The surface that this nanobody covered on RelE, the toxin of a bacterial addiction module, lay where helices met β-strands. The helices supplied aliphatic and aromatic side chains bordered by charged ones, while the strands offered further nonpolar groups along with backbone and side-chain partners for hydrogen bonds.

Target sequence: MKYEIITTNAFKKGLKTAKKRGKDLQKLTGIVETLAQDKQLSAKHKDHALTGNYANTRECHIEPDWLLIYERIEDQLVLILLNTGSHSDLF

Starting nanobody: EVQLVESGGGLVQPGRSLTLSCAASGFTVENAYLGWYRQAPGKQRELVAAIDFLGIYYADSVKGRFTISRDNAKNSIYLQMNSLRPEDTALYYCARSLKRGQPDAVDVWGQGTQVTVSS

Predicted complex (target, then binder):
């Protein structure tokens, strides 16, 4: 695995909420594994850089209204899982 | 570099307990895909238990008897093995995987620690 996975408290909280909502957590792990191996996500995940207060962060869609907010720090080889949840949870 | 070092194996009588330890270096265990595998003589290596940031998995043959745990401060994982049976006799490996629950995706193996359950 090229990138070491780091979670934040916000991500852990969002993950707990997703679990309570009955979300398929295997969809999340598939995306995380792809990102940690420095592989490109398929287009359906709409992976893109965030702007404004989220500079240096990226967003992708696990489902249309289930998002992963993350950052890859290439010089330290870490993948930080910053947050997860619906658009209304995160924004 | 990245290493996994197992310890705690030995010879025990049926019905007794052992705790295996796996110390990791070169990466942090907290969110890694880590697992215990075992290989009995003449058998294929099989996943026994796994832990990652989503949760814990056990093979059906060990559910209720074995417990995997993680100690982030010691950068280690453990396998508590209770109610041991002769069929638990195997070489036990700690491993890191690139993909959840897939033995073919293991990228780091430990050296293994022998567990022998015999009268």
């Amino acid at each position: 695995m090229k990138y070491e996975i780091i979670t934040t408290n916000a991500f852990k909280k969002g993950l707990k909420t997703a679990k309570k909502r009955g979300k398929d957590l295997q969809k999340l792990t598939g995306i995380v594994e792809t990102l940690a191996q420095d592989k490109q996500l398929s287009a359906k995940h709409k992976d893109h850089a965030l702007t404004g207060n989220y500079a240096n962060t990226r967003e992708c869609h696990i489902e249309p209204d289930w998002l992963l907010i993350y950052e890859r720090i290439e010089d330290q080889l870490v993948l930080i899982l910053l947050n997860t949840g619906s658009h209304s949870d995160l924004f | 570099e990245v290493q996994l070092v197992e310890s705690g194996g030995g010879l025990v009588q049926p019905g007794r307990s052992l705790t295996l330890s796996c110390a990791a270096s070169g990466f942090t265990v907290e969110n890694a895909y880590l697992g215990w595998y075992r290989q009995a003589p003449g058998k294929q290596r099989e996943l026994v238990a796994a832990i990652d940031f989503l949760g814990i998995y056990y093979a059906d043959s060990v559910k209720g008897r074995f417990t995997i745990s993680r100690d982030n401060a010691k950068n280690s994982i453990y396998l508590q093995m209770n109610s041991l049976r002769p069929e638990d006799t195997a070489l036990y490996y700690c491993a890191r995987s690139l993909k959840r629950g897939q033995p073919d995706a293991v990228d780091v193996w430990g050296q293994g620690t022998q567990v022998t359950v015999s009268s």

Residues are numbered sequentially along each chain, not by an antibody scheme. Every structure and effect described here was computed, and none was measured.

In the starting model, the binder's CDR1 lay along a target strand, with T28 hydrogen-bonded to target E4, and N31 to target I5 and T7. Binder E30 formed a salt bridge with target K12, and binder Y33 bonded to target E33. CDR2 set F53 and L54 against the largely nonpolar patch, while CDR3 reached target M1, T29 and E33. Each trial altered the best design so far, called the reference, and was compared with it.

The first trial, L54→I, was classed as affinity-enhancing in the prediction. Like leucine, isoleucine rested against L15, L25 and T29 on the target's helices, but its backbone also formed a hydrogen bond to target K19. Branching nearer the main chain may have settled the loop in a position suited to that bond. The mutation entered the reference.

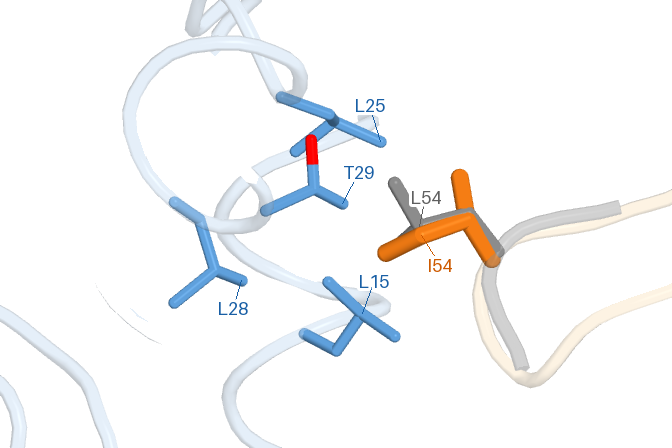
L54→I beside target L15, L25, L28 and T29, with the old side chain gray, the new one orange and target residues blue. The close-ups each come from a single predicted structure, whose polar contacts are dashed; the discussion ignores those that don't recur across predictions.

Predicted binding with N31→F worsened sharply. This CDR1 asparagine had touched target I5 and hydrogen-bonded to its backbone and to target T7, whereas the mutant could not be placed reliably. A phenyl ring can make neither bond and was probably too bulky to lie so close to the strand.

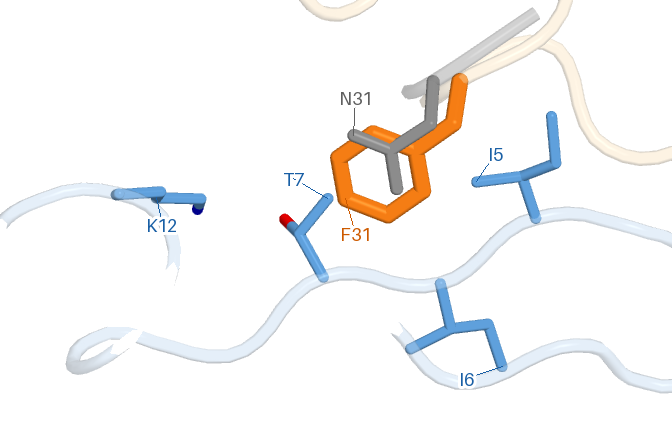
N31→F with target I5, I6, T7 and K12.

When the binder took on N31→Q, the result was a large loss of predicted binding. No dependable complex emerged, although glutamine retained the amide. Its extra methylene presumably carried that group past the position from which asparagine had bonded to target I5 and T7.

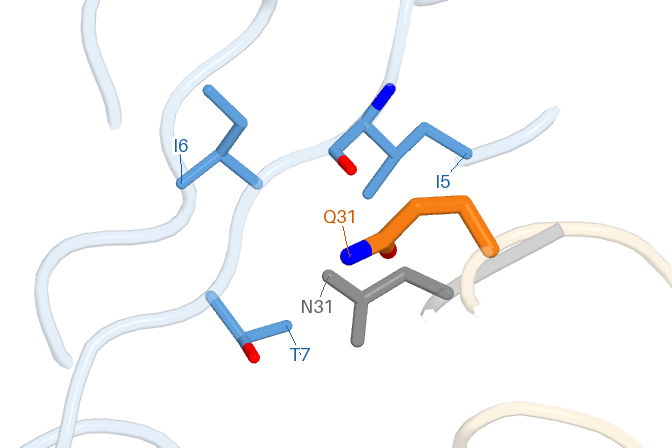
N31→Q with target I5, I6 and T7.

Computed affinity for the combination of F53→W, I54→A and L98→R was severely compromised. In the reference, binder F53 had met target I5, F11, V32 and L81, binder I54 had covered the adjoining helical surface, and L98 in CDR3 had touched target M1. Enlarging the first, trimming the second and charging the third left no convincing binding mode, and the blame could not be apportioned.

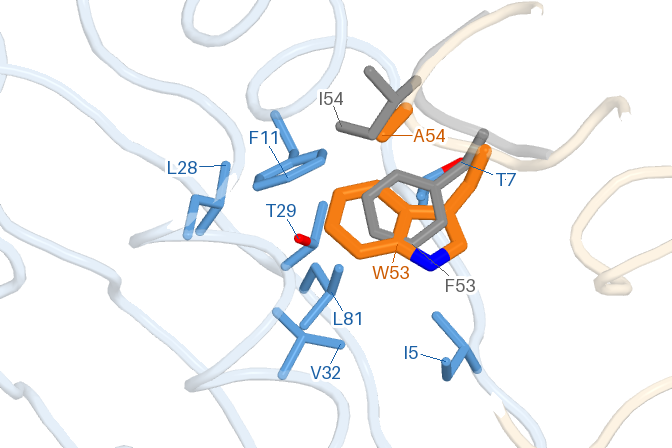
F53→W and I54→A among target I5, T7, F11, L28, T29, V32 and L81.

Predicted affinity for the Y33→N variant went down. The binder's tyrosine had both leaned on target E33 and hydrogen-bonded to it, while the shorter asparagine scarcely reached it. Binder N31 also lost its bond to target T7, and binder I54 and R100 came away from target T29, suggesting that the tyrosine helped seat all three loops.

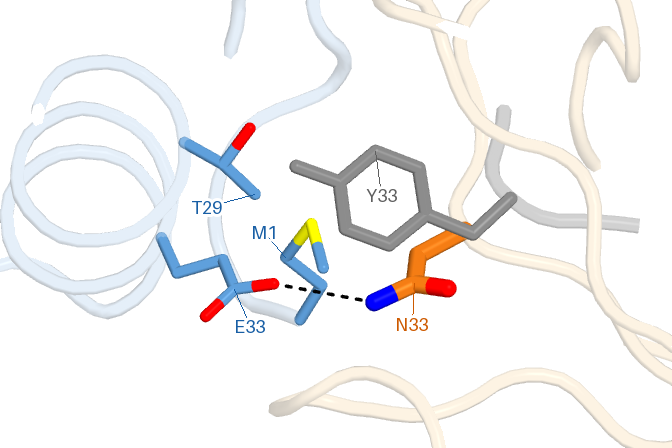
Y33→N near target M1, T29 and E33.

The F53→D mutant was predicted to be strongly affinity-reducing. With the ring that had engaged target I5, F11, V32 and L81 removed, the binder's placement became uncertain. Burying a carboxylate among those side chains would cost it its hydration without offering a compensating charge, a likely reason for the loss.

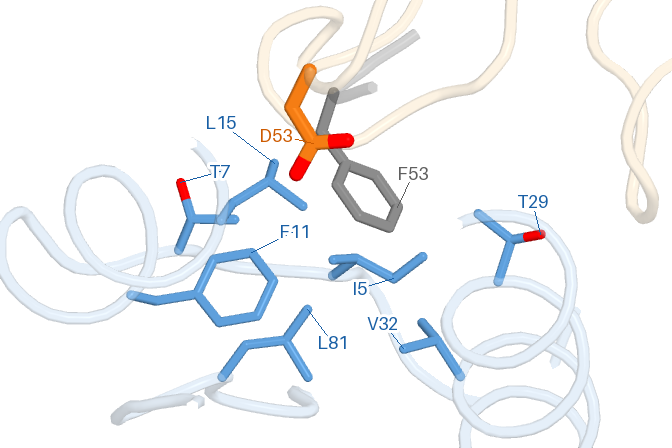
F53→D, laid onto the reference pose, among target I5, T7, F11, L15, T29, V32 and L81.

Modelled binding with R100→Q worsened. The CDR3 arginine had lain against target T29 and made a backbone hydrogen bond to target E33. Glutamine only grazed that glutamate, which also lost its bond to binder Y33. Arginine's length, and perhaps its positive charge near an acidic residue, may have held this part of the interface together.

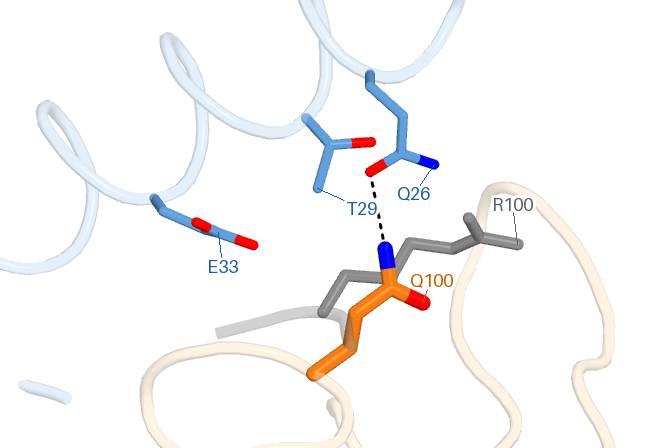
R100→Q beside target Q26, T29 and E33.

Giving the binder I54→A resulted in a predicted loss of binding. The backbone bond to target K19 survived, but a methyl group could not replace isoleucine's contacts with target L15, L25 and T29. Binder F53 picked up contact with target T29, apparently too little to compensate.

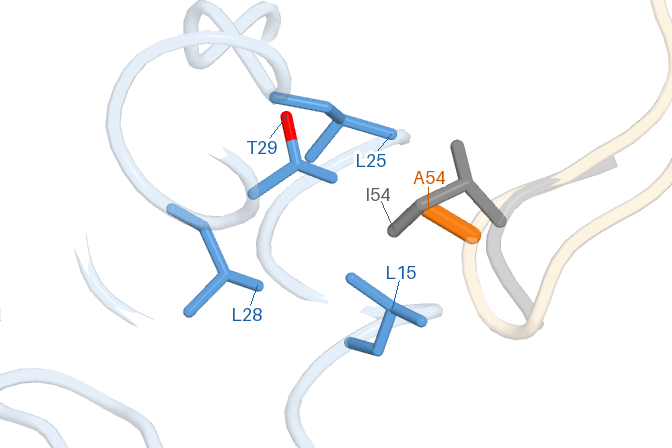
I54→A with target L15, L25, L28 and T29.

For F53→I, I54→E and S97→L together, expected affinity was badly compromised. The mutations removed the aromatic ring, brought a charge to the target's leucines and enlarged a CDR3 serine that had only brushed target M1. No reliable pose was found, and any of the three could have contributed. The reference still carried L54→I alone.

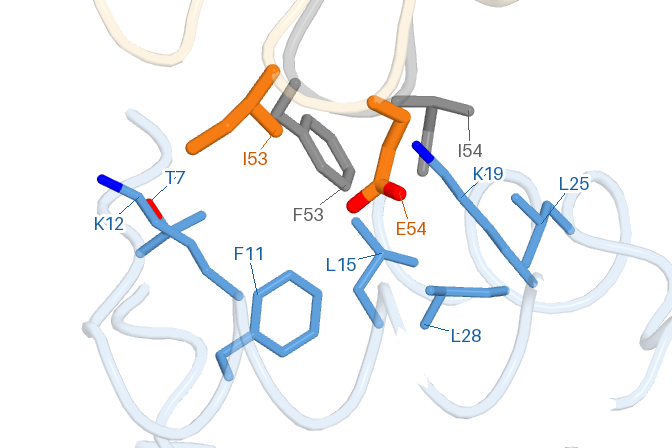
F53→I and I54→E, laid onto the reference pose, with target T7, F11, K12, L15, K19, L25 and L28.

Predicted affinity for the variant bearing F53→W, I56→T and G101→M went up. Tryptophan kept the contacts with target I5, F11 and V32, gave up L81, and extended to L15, L28 and T29 on the helices, while binder R100 lost its contact with target T29. Binder positions 56 and 101 made no lasting contact before or after. The broader ring offered the most visible explanation, but its contribution was not isolated. All three mutations were carried forward.

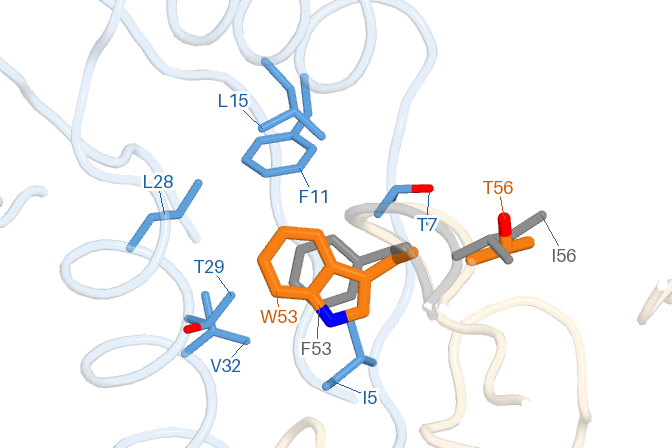
F53→W and I56→T with target I5, T7, F11, L15, L28, T29 and V32.

The prediction classed S97→I as strongly affinity-reducing. Serine had hardly touched target M1, so lost contacts did not explain why the mutant lacked a credible pose. A bulky side chain at the base of CDR3 may have disturbed the loop itself.

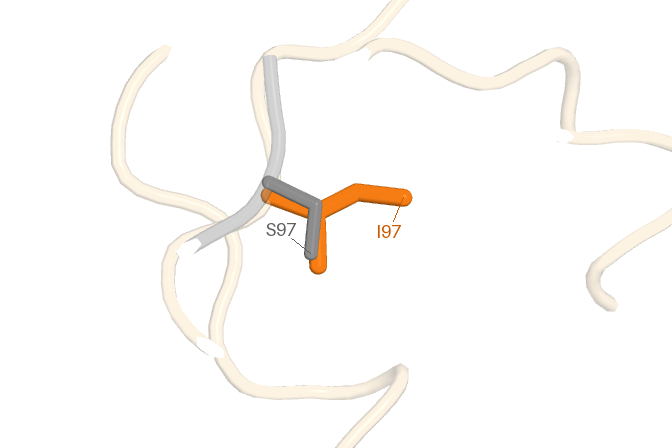
S97→I, with no target residue close enough to be drawn.

Computed binding with Y33→F worsened greatly. Tyrosine had contacted target M1 and E33 and hydrogen-bonded to the latter; without its hydroxyl, the complex could no longer be modelled with confidence. Taken with the asparagine trial, this suggested that the position needed both a hydrogen-bond donor and the reach of a ring to deliver it.

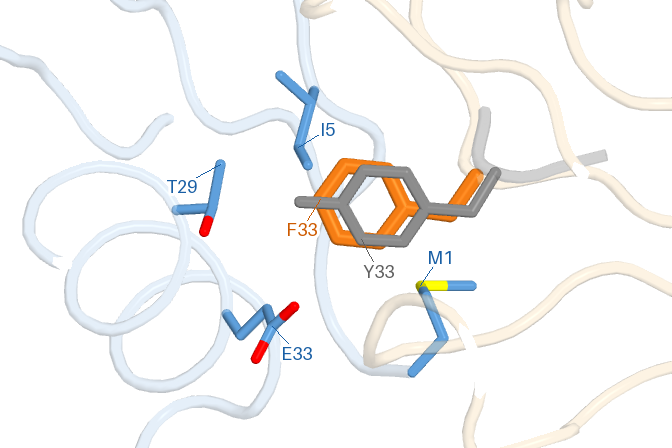
Y33→F near target M1, I5, T29 and E33.

Introducing N31→I brought a large loss of predicted binding. Isoleucine was close to asparagine in size but could not reproduce its side-chain hydrogen bonding at target I5 and T7, and no secure placement emerged. An aromatic ring, a longer amide and an aliphatic group had now all fared poorly, pointing to a need for both polarity and the proper length.

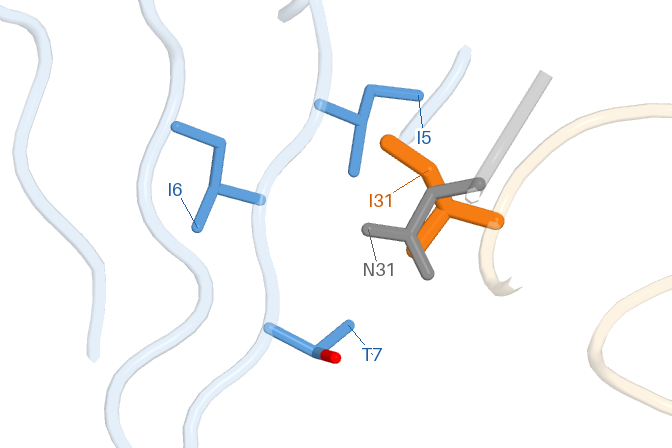
N31→I with target I5, I6 and T7.

Modelled affinity for I54→A, now tried in the reference containing W53, was severely compromised. Alanine again kept the backbone bond to target K19 and lost the packing against target L15, L25 and T29. Binder R100 regained contact with target T29, but binder T28 lost its backbone bond to target E4. The penalty was larger than before, suggesting that the cost of a mutation depended on the rest of the design.

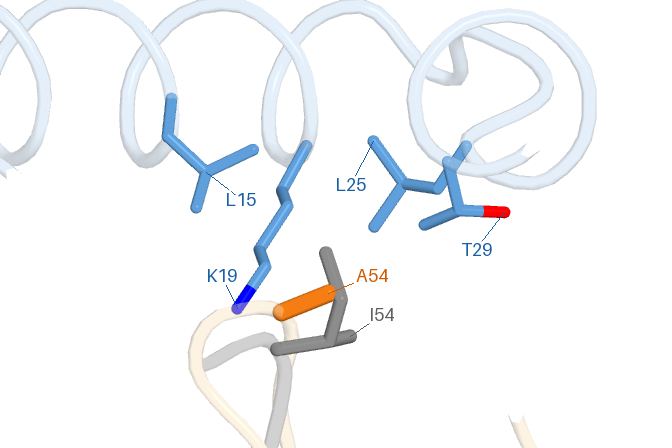
I54→A with target L15, K19, L25 and T29.

Predicted affinity for the P103→E variant rose. Neither residue at this CDR3 position touched the target consistently, so the contacts gave no explanation. Release of proline's backbone constraint and the added charge were both possible causes. The mutation joined the reference.

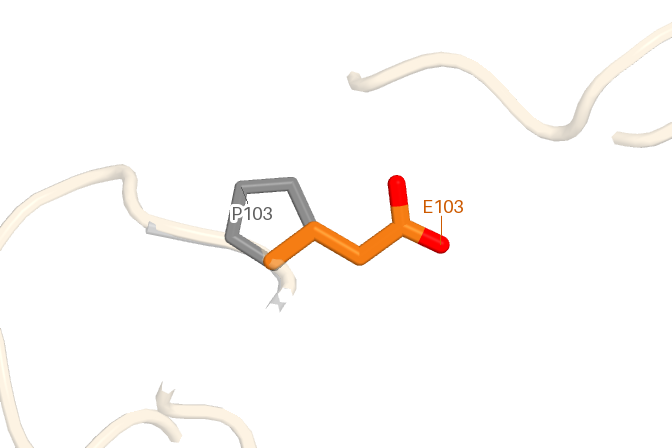
P103→E, with no target residue near enough to be shown.

The CDR1 mutant combining F27→Y, T28→N and E30→W was computed to be strongly affinity-reducing. Binder T28 had made a backbone hydrogen bond to target E4, while binder F27 and E30 had only skimmed target E4 and K12, respectively. The variant had no well-defined pose. A reshaped loop or a bulky indole at the polar rim might have been responsible, but the mutations were not tested separately.

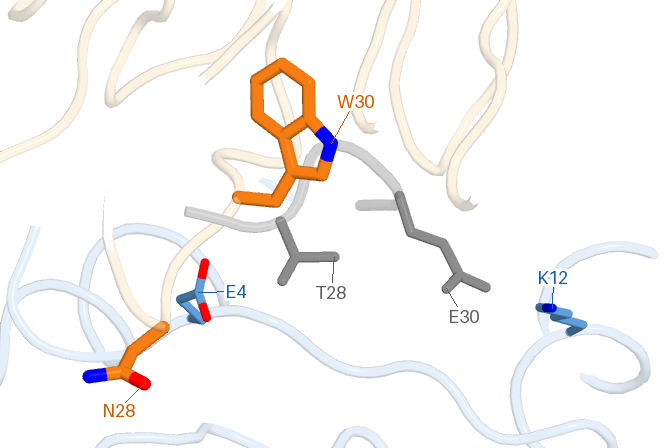
T28→N and E30→W, laid onto the reference pose, beside target E4 and K12.

Predicted binding with W53→Y improved. Tyrosine retained target I5, F11 and T29, relinquished L15, L28 and V32, and gained T7. Binder N31 now also packed against target T7, and binder R100 returned to target T29. A smaller ring with a polar tip may have suited the boundary between nonpolar residues and threonines while letting its neighbors settle closer. The mutation was kept.

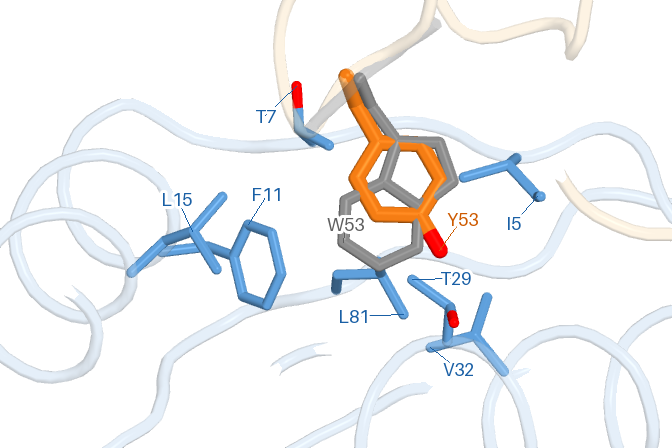
W53→Y among target I5, T7, F11, L15, T29, V32 and L81.

This design was the best overall, differing from the start by F53→Y, L54→I, I56→T, G101→M and P103→E. Its predicted binding was far better than that of the starting nanobody, and its interface was modelled with confidence.

Final nanobody: EVQLVESGGGLVQPGRSLTLSCAASGFTVENAYLGWYRQAPGKQRELVAAIDYIGTYYADSVKGRFTISRDNAKNSIYLQMNSLRPEDTALYYCARSLKRMQEDAVDVWGQGTQVTVSS

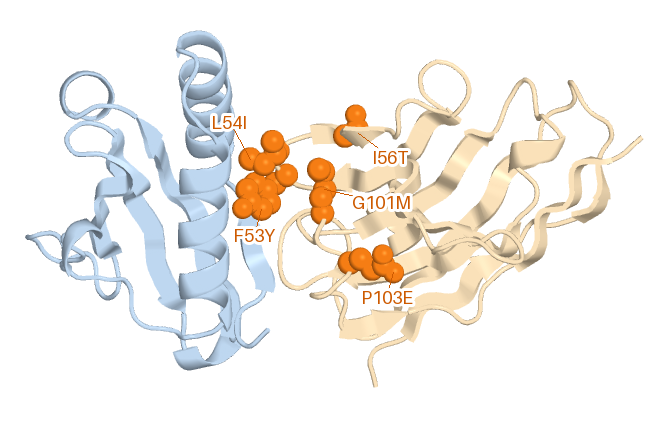
The whole final complex, with the target pale blue, the binder pale orange and the side chains that differ from the start as orange spheres.

Against this face of RelE, the predictions favored a largely nonpolar center flanked by precisely placed hydrogen bonds. At binder position 53 they favored an aromatic ring against target I5 and F11, with tyrosine ahead of the larger tryptophan. At position 54 they preferred isoleucine to leucine or alanine for covering target L15 and T29. On one flank they favored keeping binder N31 bonded to target I5 and T7, with binder T28 meeting target E4 nearby. On the other they favored the hydroxyl of binder Y33 at target E33 and an arginine at position 100 spanning target T29 and E33. Gains were also possible away from direct contact, as with glutamate at binder position 103. The changes to avoid, by these predictions, were a carboxylate at 53, truncation at 54, branched bulk at 97, and even seemingly conservative replacements of the binder's N31 or Y33.